# Designing a minibinder against Trypanosoma Peroxin-14

The binder covers a mostly helical surface of Trypanosoma Peroxin-14, where phenylalanine rings lie among polar and charged side chains, many of them basic.

Target sequence: GAMAWPEESEKRKRVSSAVQFLHDSRVKITPAANKIQFLKSKGLTTEEVCEAFEKAGQTIPLDEIKKIMN

Starting binder, 79 residues: NSSEEFPEQLDIAQEFIRAFEANPEEFENKEEVKEAAKRFKEEYGIEDLKDFIRVLFPDKEKADKLIKLLERILEEEEQ

The predicted pose of the binder on its target:
Amino acid sequence: GAMAWPEESEKRKRVSSAVQFLHDSRVKITPAANKIQFLKSKGLTTEEVCEAFEKAGQTIPLDEIKKIMN
Amino acid sequence: NSSEEFPEQLDIAQEFIRAFEANPEEFENKEEVKEAAKRFKEEYGIEDLKDFIRVLFPDKEKADKLIKLLERILEEEEQ
């Protein structure tokens, strides 16, 4: 996969920024619902939110993510 | 450029929270607070400021109060 066109590049930026956000020490102690709501407000899709939490090493139940994203 | 904004925006939102917690009654009277709020609005917009405060300030009542004070400050600048 590879070299991305603008849409894929924007997805990579969103996910990368989300991972950076989730690693912030102040954000780590924030309730998961608040973090998910924030990422939703920044335009991430459910898949992108799941990827961000996975990359950040934070386990959040998929059902909880889906509930807030819907 | 925009990919580096979250750390800066988080830092600024945290400073608003610290200033509010240190002296809630004088928060909106401090000139440095007013100037910082205007700069944030011009550079990033008020909606981002609210979003970052909500995520960083888990006490919803305090977060809403801080947001309301910032909104009041920024309405005043429209003069």
């Amino acid at each position: 996969g590879a070299m991305a066109w603008p849409e894929e590049s924007e997805k990579r930026k969103r996910v990368s920024s989300a991972v950076q956000f989730l690693h912030d020490s102040r954000v780590k102690i924030t309730p998961a619902a608040n973090k998910i709501q924030f990422l939703k407000s920044k335009g991430l899709t459910t898949e992108e939110v799941c990827e961000a939490f996975e990359k950040a090493g934070q386990t959040i139940p998929l059902d909880e993510i889906k509930k807030i994203m819907n | 450029n925009s990919s580096e904004e979250f750390p800066e925006q988080l830092d600024i939102a945290q400073e608003f929270i610290r200033a509010f917690e240190a002296n809630p009654e004088e928060f909106e009277n401090k000139e440095e607070v007013k100037e910082a709020a205007k700069r944030f609005k011009e550079e990033y917009g008020i909606e981002d400021l609210k979003d970052f405060i909500r995520v960083l300030f888990p006490d919803k009542e305090k977060a809403d109060k801080l947001i309301k004070l910032l909104e009041r400050i920024l309405e005043e600048e429209e003069q």

All structures and binding outcomes here come from computation, not measurement. Each trial makes replacements in the incumbent, the best design so far, and is judged against it.

## Trial 1: L10R

Problem: What happens when arginine replaces Leu10 in the binder's first helix?

Solution: L10R is strongly disfavored by the calculation and is dropped. Leucine rests against target Phe21 and Asp24, whereas the variant cannot be placed reliably. A charge beside the phenyl ring is plausibly costly.

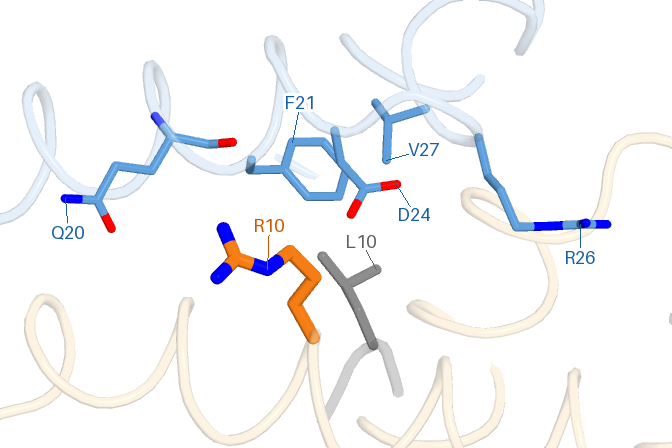
L10R is shown with the old side chain gray, the new one orange, and target Gln20, Phe21, Asp24, Arg26 and Val27 blue. Each close-up shows one of several predicted models, with close polar atoms joined by dashes; the discussion ignores those that don't recur across predictions.

## Trial 2: F52Y

Problem: Does adding a hydroxyl to binder Phe52, in helix 4, matter?

Solution: The predicted effect of F52Y is about neutral, so phenylalanine stays. Either ring meets target Phe38, and the hydroxyl finds no new partner.

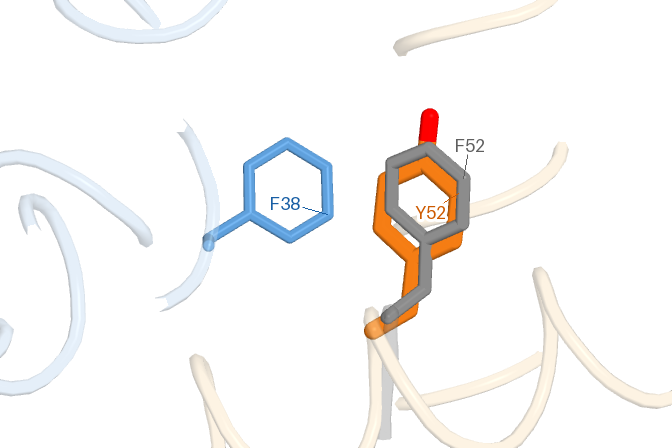
F52Y is shown beside target Phe38.

## Trial 3: F6Y

Problem: What does the same addition do at binder loop residue Phe6?

Solution: F6Y is strongly favored by the calculation and joins the incumbent. The ring keeps target Ser17 and Phe38 and trades Lys42 for Phe21. Binder Leu10 also reaches target Val27, and binder Gln14 hydrogen-bonds to target Arg26, suggesting that the neighboring helix seats better too.

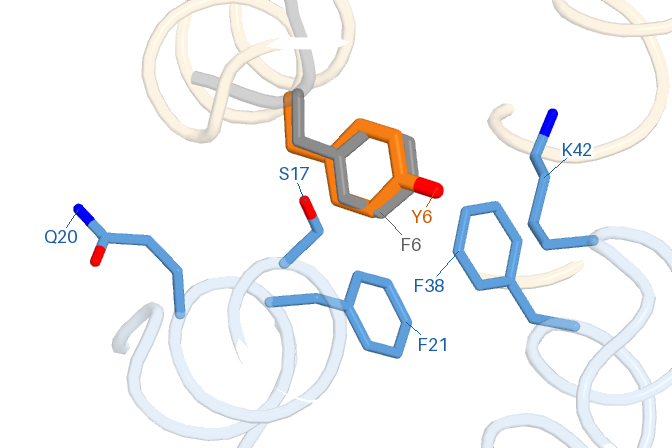
F6Y is shown among target Ser17, Gln20, Phe21, Phe38 and Lys42.

## Trial 4: Y6S

Problem: How does serine compare with binder Tyr6?

Solution: Y6S is expected to reduce affinity sharply, so tyrosine stays. Serine loses target Ser17 and Phe38 and only grazes Phe21, which binder Phe52 now contacts. A hydroxyl without the ring apparently cannot fill this space.

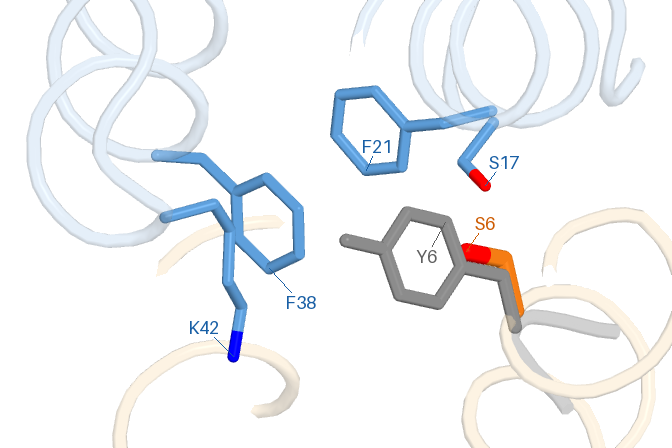
Y6S is shown with target Ser17, Phe21, Phe38 and Lys42.

## Trial 5: E5N+Q14Y

Problem: What follows from asparagine at binder loop position 5 and tyrosine at 14 in helix 1?

Solution: E5N+Q14Y has a positive predicted effect, and both replacements carry forward. Position 5 has no stable target contact before or after. Tyr14 lies against target Arg26 without glutamine's hydrogen bond, and binder Asp51 gains packing with target Lys42. Aromatic rings often pair well with arginine, but neither replacement can be credited alone.

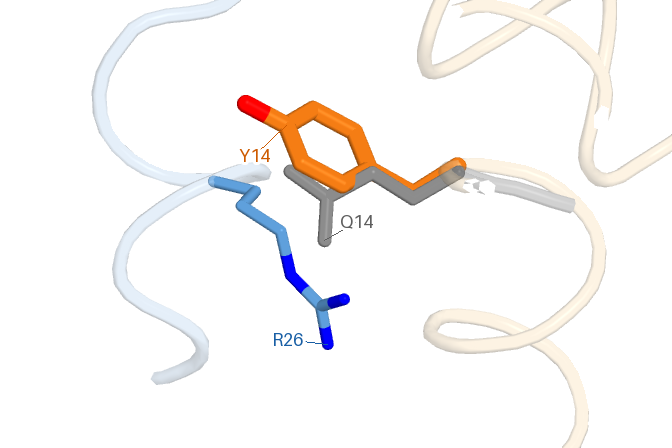
Q14Y is shown beside target Arg26.

## Trial 6: Y14F

Problem: What if binder Tyr14 loses its hydroxyl?

Solution: Y14F leaves predicted affinity about unchanged, and the incumbent stands. Phenylalanine also leans on target Arg26, so the hydroxyl seems dispensable.

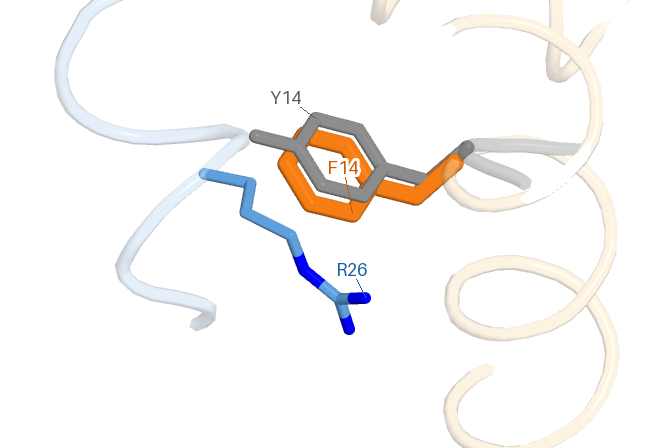
Y14F is shown beside target Arg26.

## Trial 7: P7K+E15F

Problem: How does the binder respond to lysine at 7 and phenylalanine at 15, both in helix 1?

Solution: P7K+E15F is expected to enhance affinity, and both are kept. Proline's contact with target Gln20 gives way to lysine's faint touch on Arg26, while position 15 still has no lasting target contact. Binder Glu4 and Arg54 gain backbone hydrogen bonds to target Ser17 and Asn34, respectively. The benefit may be indirect and cannot be assigned to either replacement.

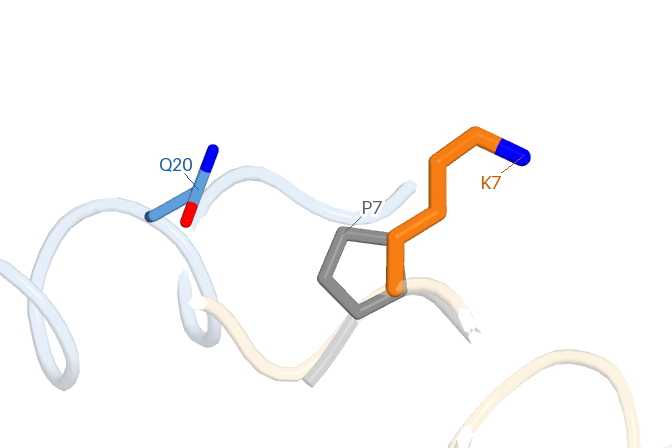
P7K is shown near target Gln20.

## Trial 8: E4Q+L10K

Problem: What comes of glutamine at binder loop position 4 with lysine at 10?

Solution: The predicted effect of E4Q+L10K is strongly negative, and neither is kept. Gln4 loses the backbone bond to target Ser17. Lys10 retains target Phe21 and forms a salt bridge with Asp24, but leaves Val27. Despite new contacts elsewhere, the salt bridges from binder Asp11 and Asp51 to target Arg26 and Lys42 break. New charge pairs apparently do not repay the disruption.

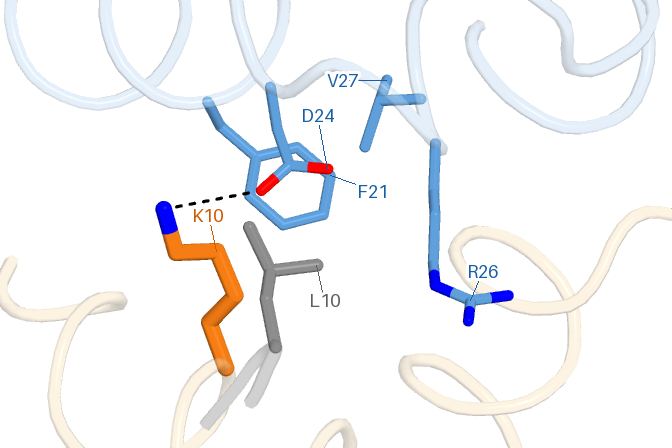
L10K is shown with target Phe21, Asp24, Arg26 and Val27.

## Trial 9: E4V+Y14R

Problem: How do valine at binder position 4 and arginine at 14 fare?

Solution: The calculation disfavors E4V+Y14R, leaving the incumbent in place. Val4 preserves the backbone bond to target Ser17. Arg14 still meets target Arg26 but brings like charges together, a likely though unisolated cause.

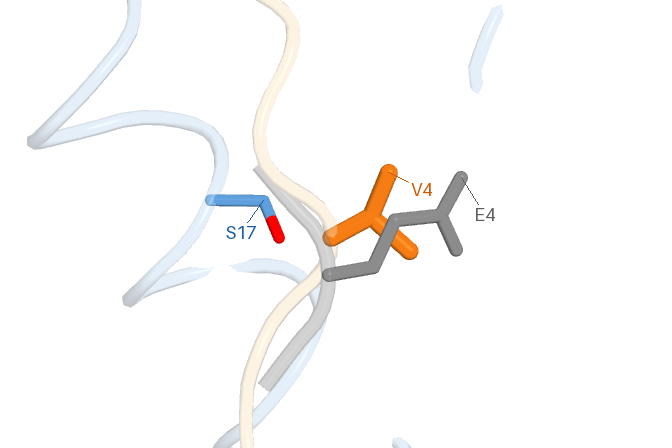
E4V is shown beside target Ser17.

## Trial 10: V55M

Problem: What does methionine do in place of binder Val55 in helix 4?

Solution: V55M is expected to reduce affinity, so valine remains. Valine nestles among target Phe21, Asn34, Lys35 and Phe38, with a backbone hydrogen bond to Thr30. Methionine keeps both rings and reaches Val27, but loses Lys35 and shifts that bond to Asn34. Binder Asp51 and Arg54 lose hydrogen bonds too, suggesting that the longer chain displaces the helix.

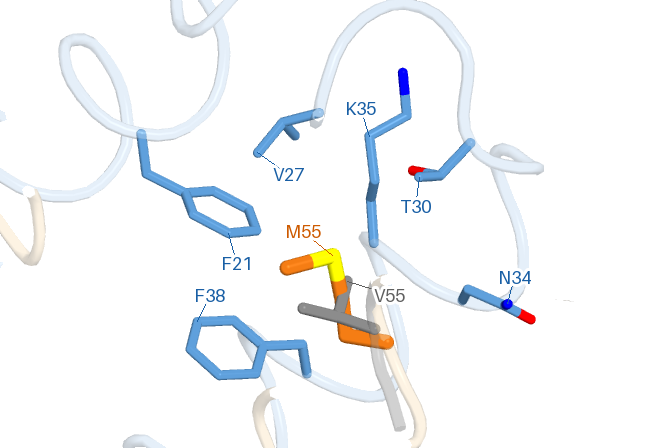
V55M is shown among target Phe21, Val27, Thr30, Asn34, Lys35 and Phe38.

## Trial 11: L10A

Problem: What if binder Leu10 shrinks to alanine?

Solution: L10A has a large negative predicted effect and is discarded. Alanine gives up target Phe21 and Val27 and merely brushes Asp24 and Arg26, while binder Tyr6 loses target Phe38. Leucine's bulk seems to support neighboring contacts as well as its own.

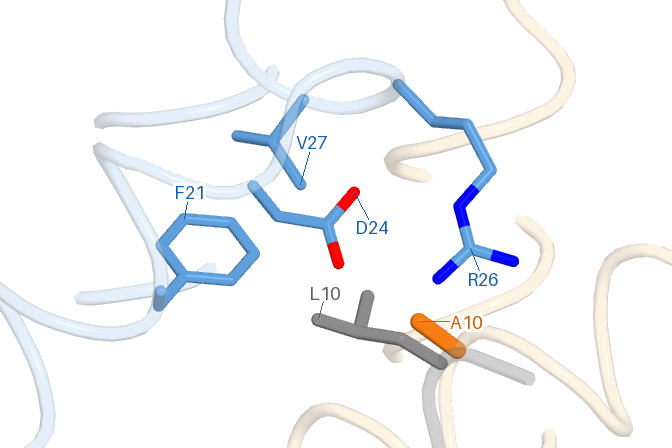
L10A is shown with target Phe21, Asp24, Arg26 and Val27.

## Trial 12: F52M+V55W

Problem: How does binder helix 4 take methionine at 52 and tryptophan at 55?

Solution: F52M+V55W is disfavored by the calculation and set aside. Met52 maintains contact with target Phe38. Trp55 meets target Gln37 and Phe38 and makes a backbone bond to Asn34, but lacks valine's contacts with Phe21 and Lys35. The indole may be too large, though Met52 could contribute.

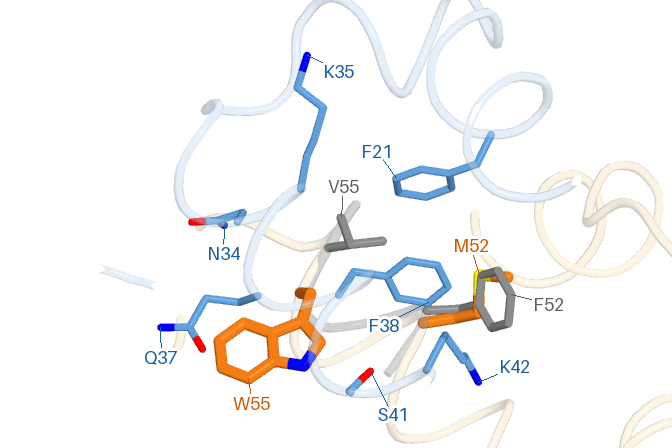
F52M+V55W is shown with target residues including Phe21, Asn34, Lys35, Gln37 and Phe38.

## Trial 13: Y6E

Problem: What happens with glutamate in place of binder Tyr6?

Solution: For Y6E the predicted effect is negative, and tyrosine stays. Glutamate keeps target Ser17 and Phe21 and hydrogen-bonds to the latter's backbone, but loses Phe38. Other hydrogen bonds rearrange, and binder Leu10 leaves target Val27. Polar contacts seem an incomplete substitute for aromatic packing.

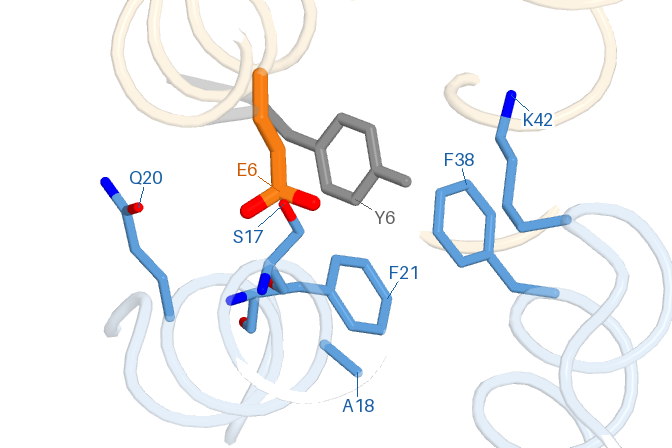
Y6E is shown among target Ser17, Ala18, Gln20, Phe21, Phe38 and Lys42.

## Trial 14: E4K+L10M

Problem: What results from lysine at binder position 4 and methionine at 10?

Solution: E4K+L10M is expected to reduce affinity greatly and is not retained. Lys4 loses the backbone bond to target Ser17 and only skims Gln20. Met10 holds target Phe21 and Asp24 but not Val27. Leucine's branched shape may matter, although the paired replacement leaves this uncertain.

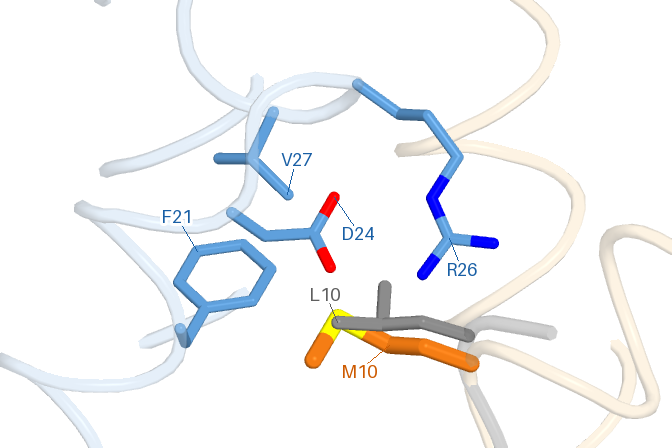
L10M is shown with target Phe21, Asp24, Arg26 and Val27.

## Trial 15: D51Y+P58Y

Problem: What do tyrosines do at binder position 51 in helix 4 and loop position 58?

Solution: The calculation disfavors D51Y+P58Y, so the incumbent holds. Tyr58, like proline, touches target Pro31. Tyr51 lies against target Phe38 and Ser41 but forfeits aspartate's hydrogen bond to Ser41 and salt bridge to Lys42, which may explain the decline.

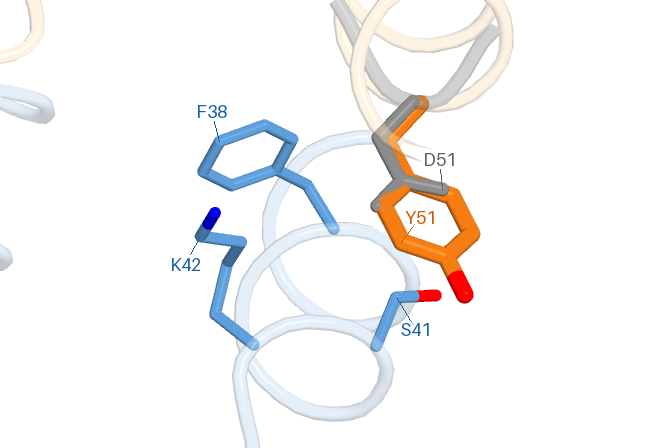
D51Y is shown with target Phe38, Ser41 and Lys42.

## Trial 16: L10Y+V55E

Problem: How does the binder fare with tyrosine at 10 and glutamate at 55?

Solution: L10Y+V55E is strongly disfavored by the calculation and abandoned. Leucine and valine both contact target Phe21, while the variant has no dependable bound arrangement to inspect. Crowding and buried charge are possible causes.

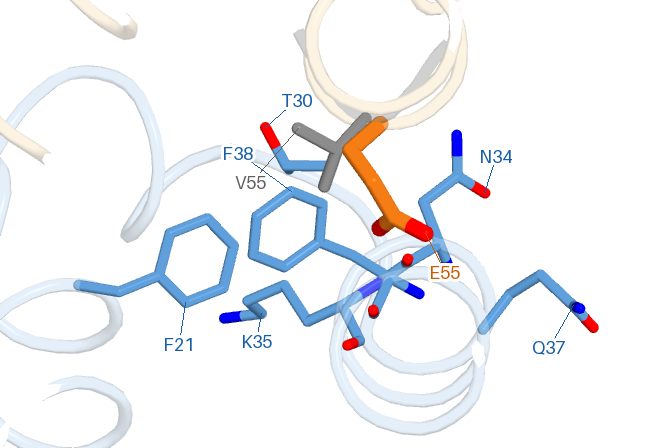
V55E is laid onto the earlier design's pose, among target Phe21, Thr30, Asn34, Lys35, Gln37 and Phe38.

## Trial 17: S2L+Y14K

Problem: What is the effect of leucine at binder loop position 2 with lysine at 14?

Solution: The predicted effect of S2L+Y14K is negative, and neither carries forward. Leu2 loses serine's slight contact with target Lys13. Lys14 stays against target Arg26 and forms a salt bridge with Asp24, but binder Asp11 loses its bridge to Arg26, and binder Tyr6 and Leu10 lose some packing. These losses may outweigh the gain.

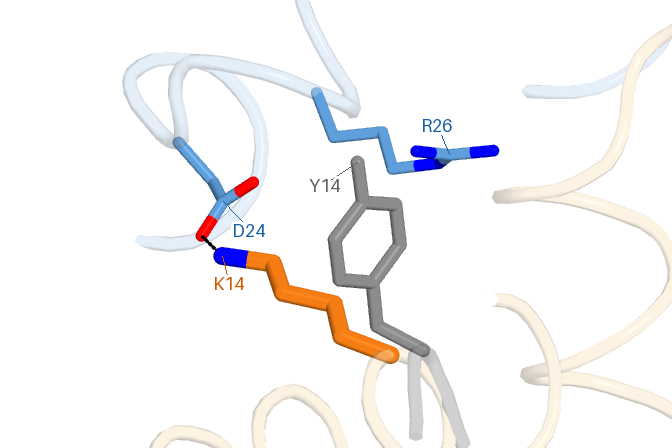
Y14K is shown with target Asp24 and Arg26.

## Trial 18: Y6Q+Y14K

Problem: What if lysine at binder position 14 comes with glutamine at 6?

Solution: Y6Q+Y14K is expected to reduce affinity sharply, and the incumbent remains. Gln6 touches target Ser17 and Phe21 and bonds to the Ser17 backbone, but misses Phe38. Lys14 pairs with target Asp24 and leaves Arg26, which also loses its bridge to binder Asp11. Removing both rings probably sacrifices too much packing.

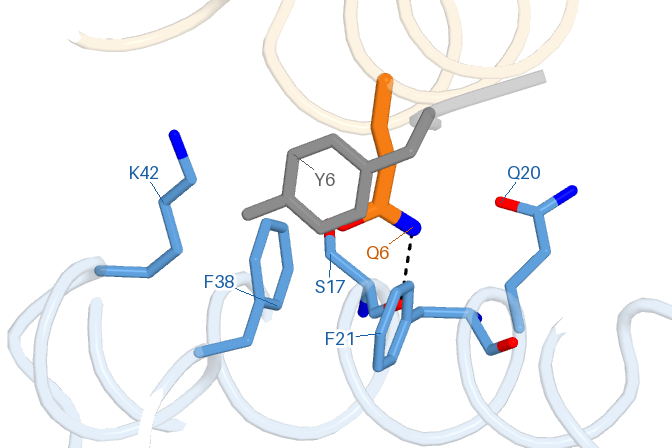
Y6Q is shown among target Ser17, Gln20, Phe21, Phe38 and Lys42.

## The resulting design: E5N+F6Y+P7K+Q14Y+E15F

The best design overall is the incumbent from trial 7. The calculation strongly favors it over the start, and its interface is predicted with confidence.

Final sequence: NSSENYKEQLDIAYFFIRAFEANPEEFENKEEVKEAAKRFKEEYGIEDLKDFIRVLFPDKEKADKLIKLLERILEEEEQ

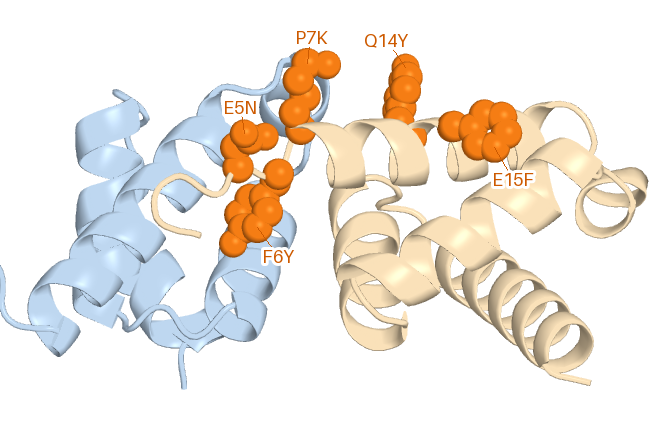
The final complex is shown with the target pale blue, the binder pale orange, and side chains that differ from the start as orange spheres.

## What this target wants from a binder

The predictions favor closely fitted packing around target Phe21 and Phe38, carried by binder positions 6, 10 and 55. Tyrosine at 6 contacts both rings and gives the only gain traceable to a single replacement. Leucine at 10 and valine at 55 outperform every alternative tried, although several of those came paired with other replacements.

Around this core, the predictions favor an aromatic ring at binder position 14 against target Arg26, and accept phenylalanine or tyrosine there and at 52. Acidic side chains complement the basic rim: binder Asp11 pairs with target Arg26, and binder Asp48 and Asp51 with target Lys42.

On the binder, the predictions argue against small or nonaromatic polar residues at 6, charge or altered size at 10, longer side chains at 55, and probably positive charge at 14 or loss of the acid at 51. A new salt bridge or hydrogen bond should be weighed against the packing and existing bonds it displaces.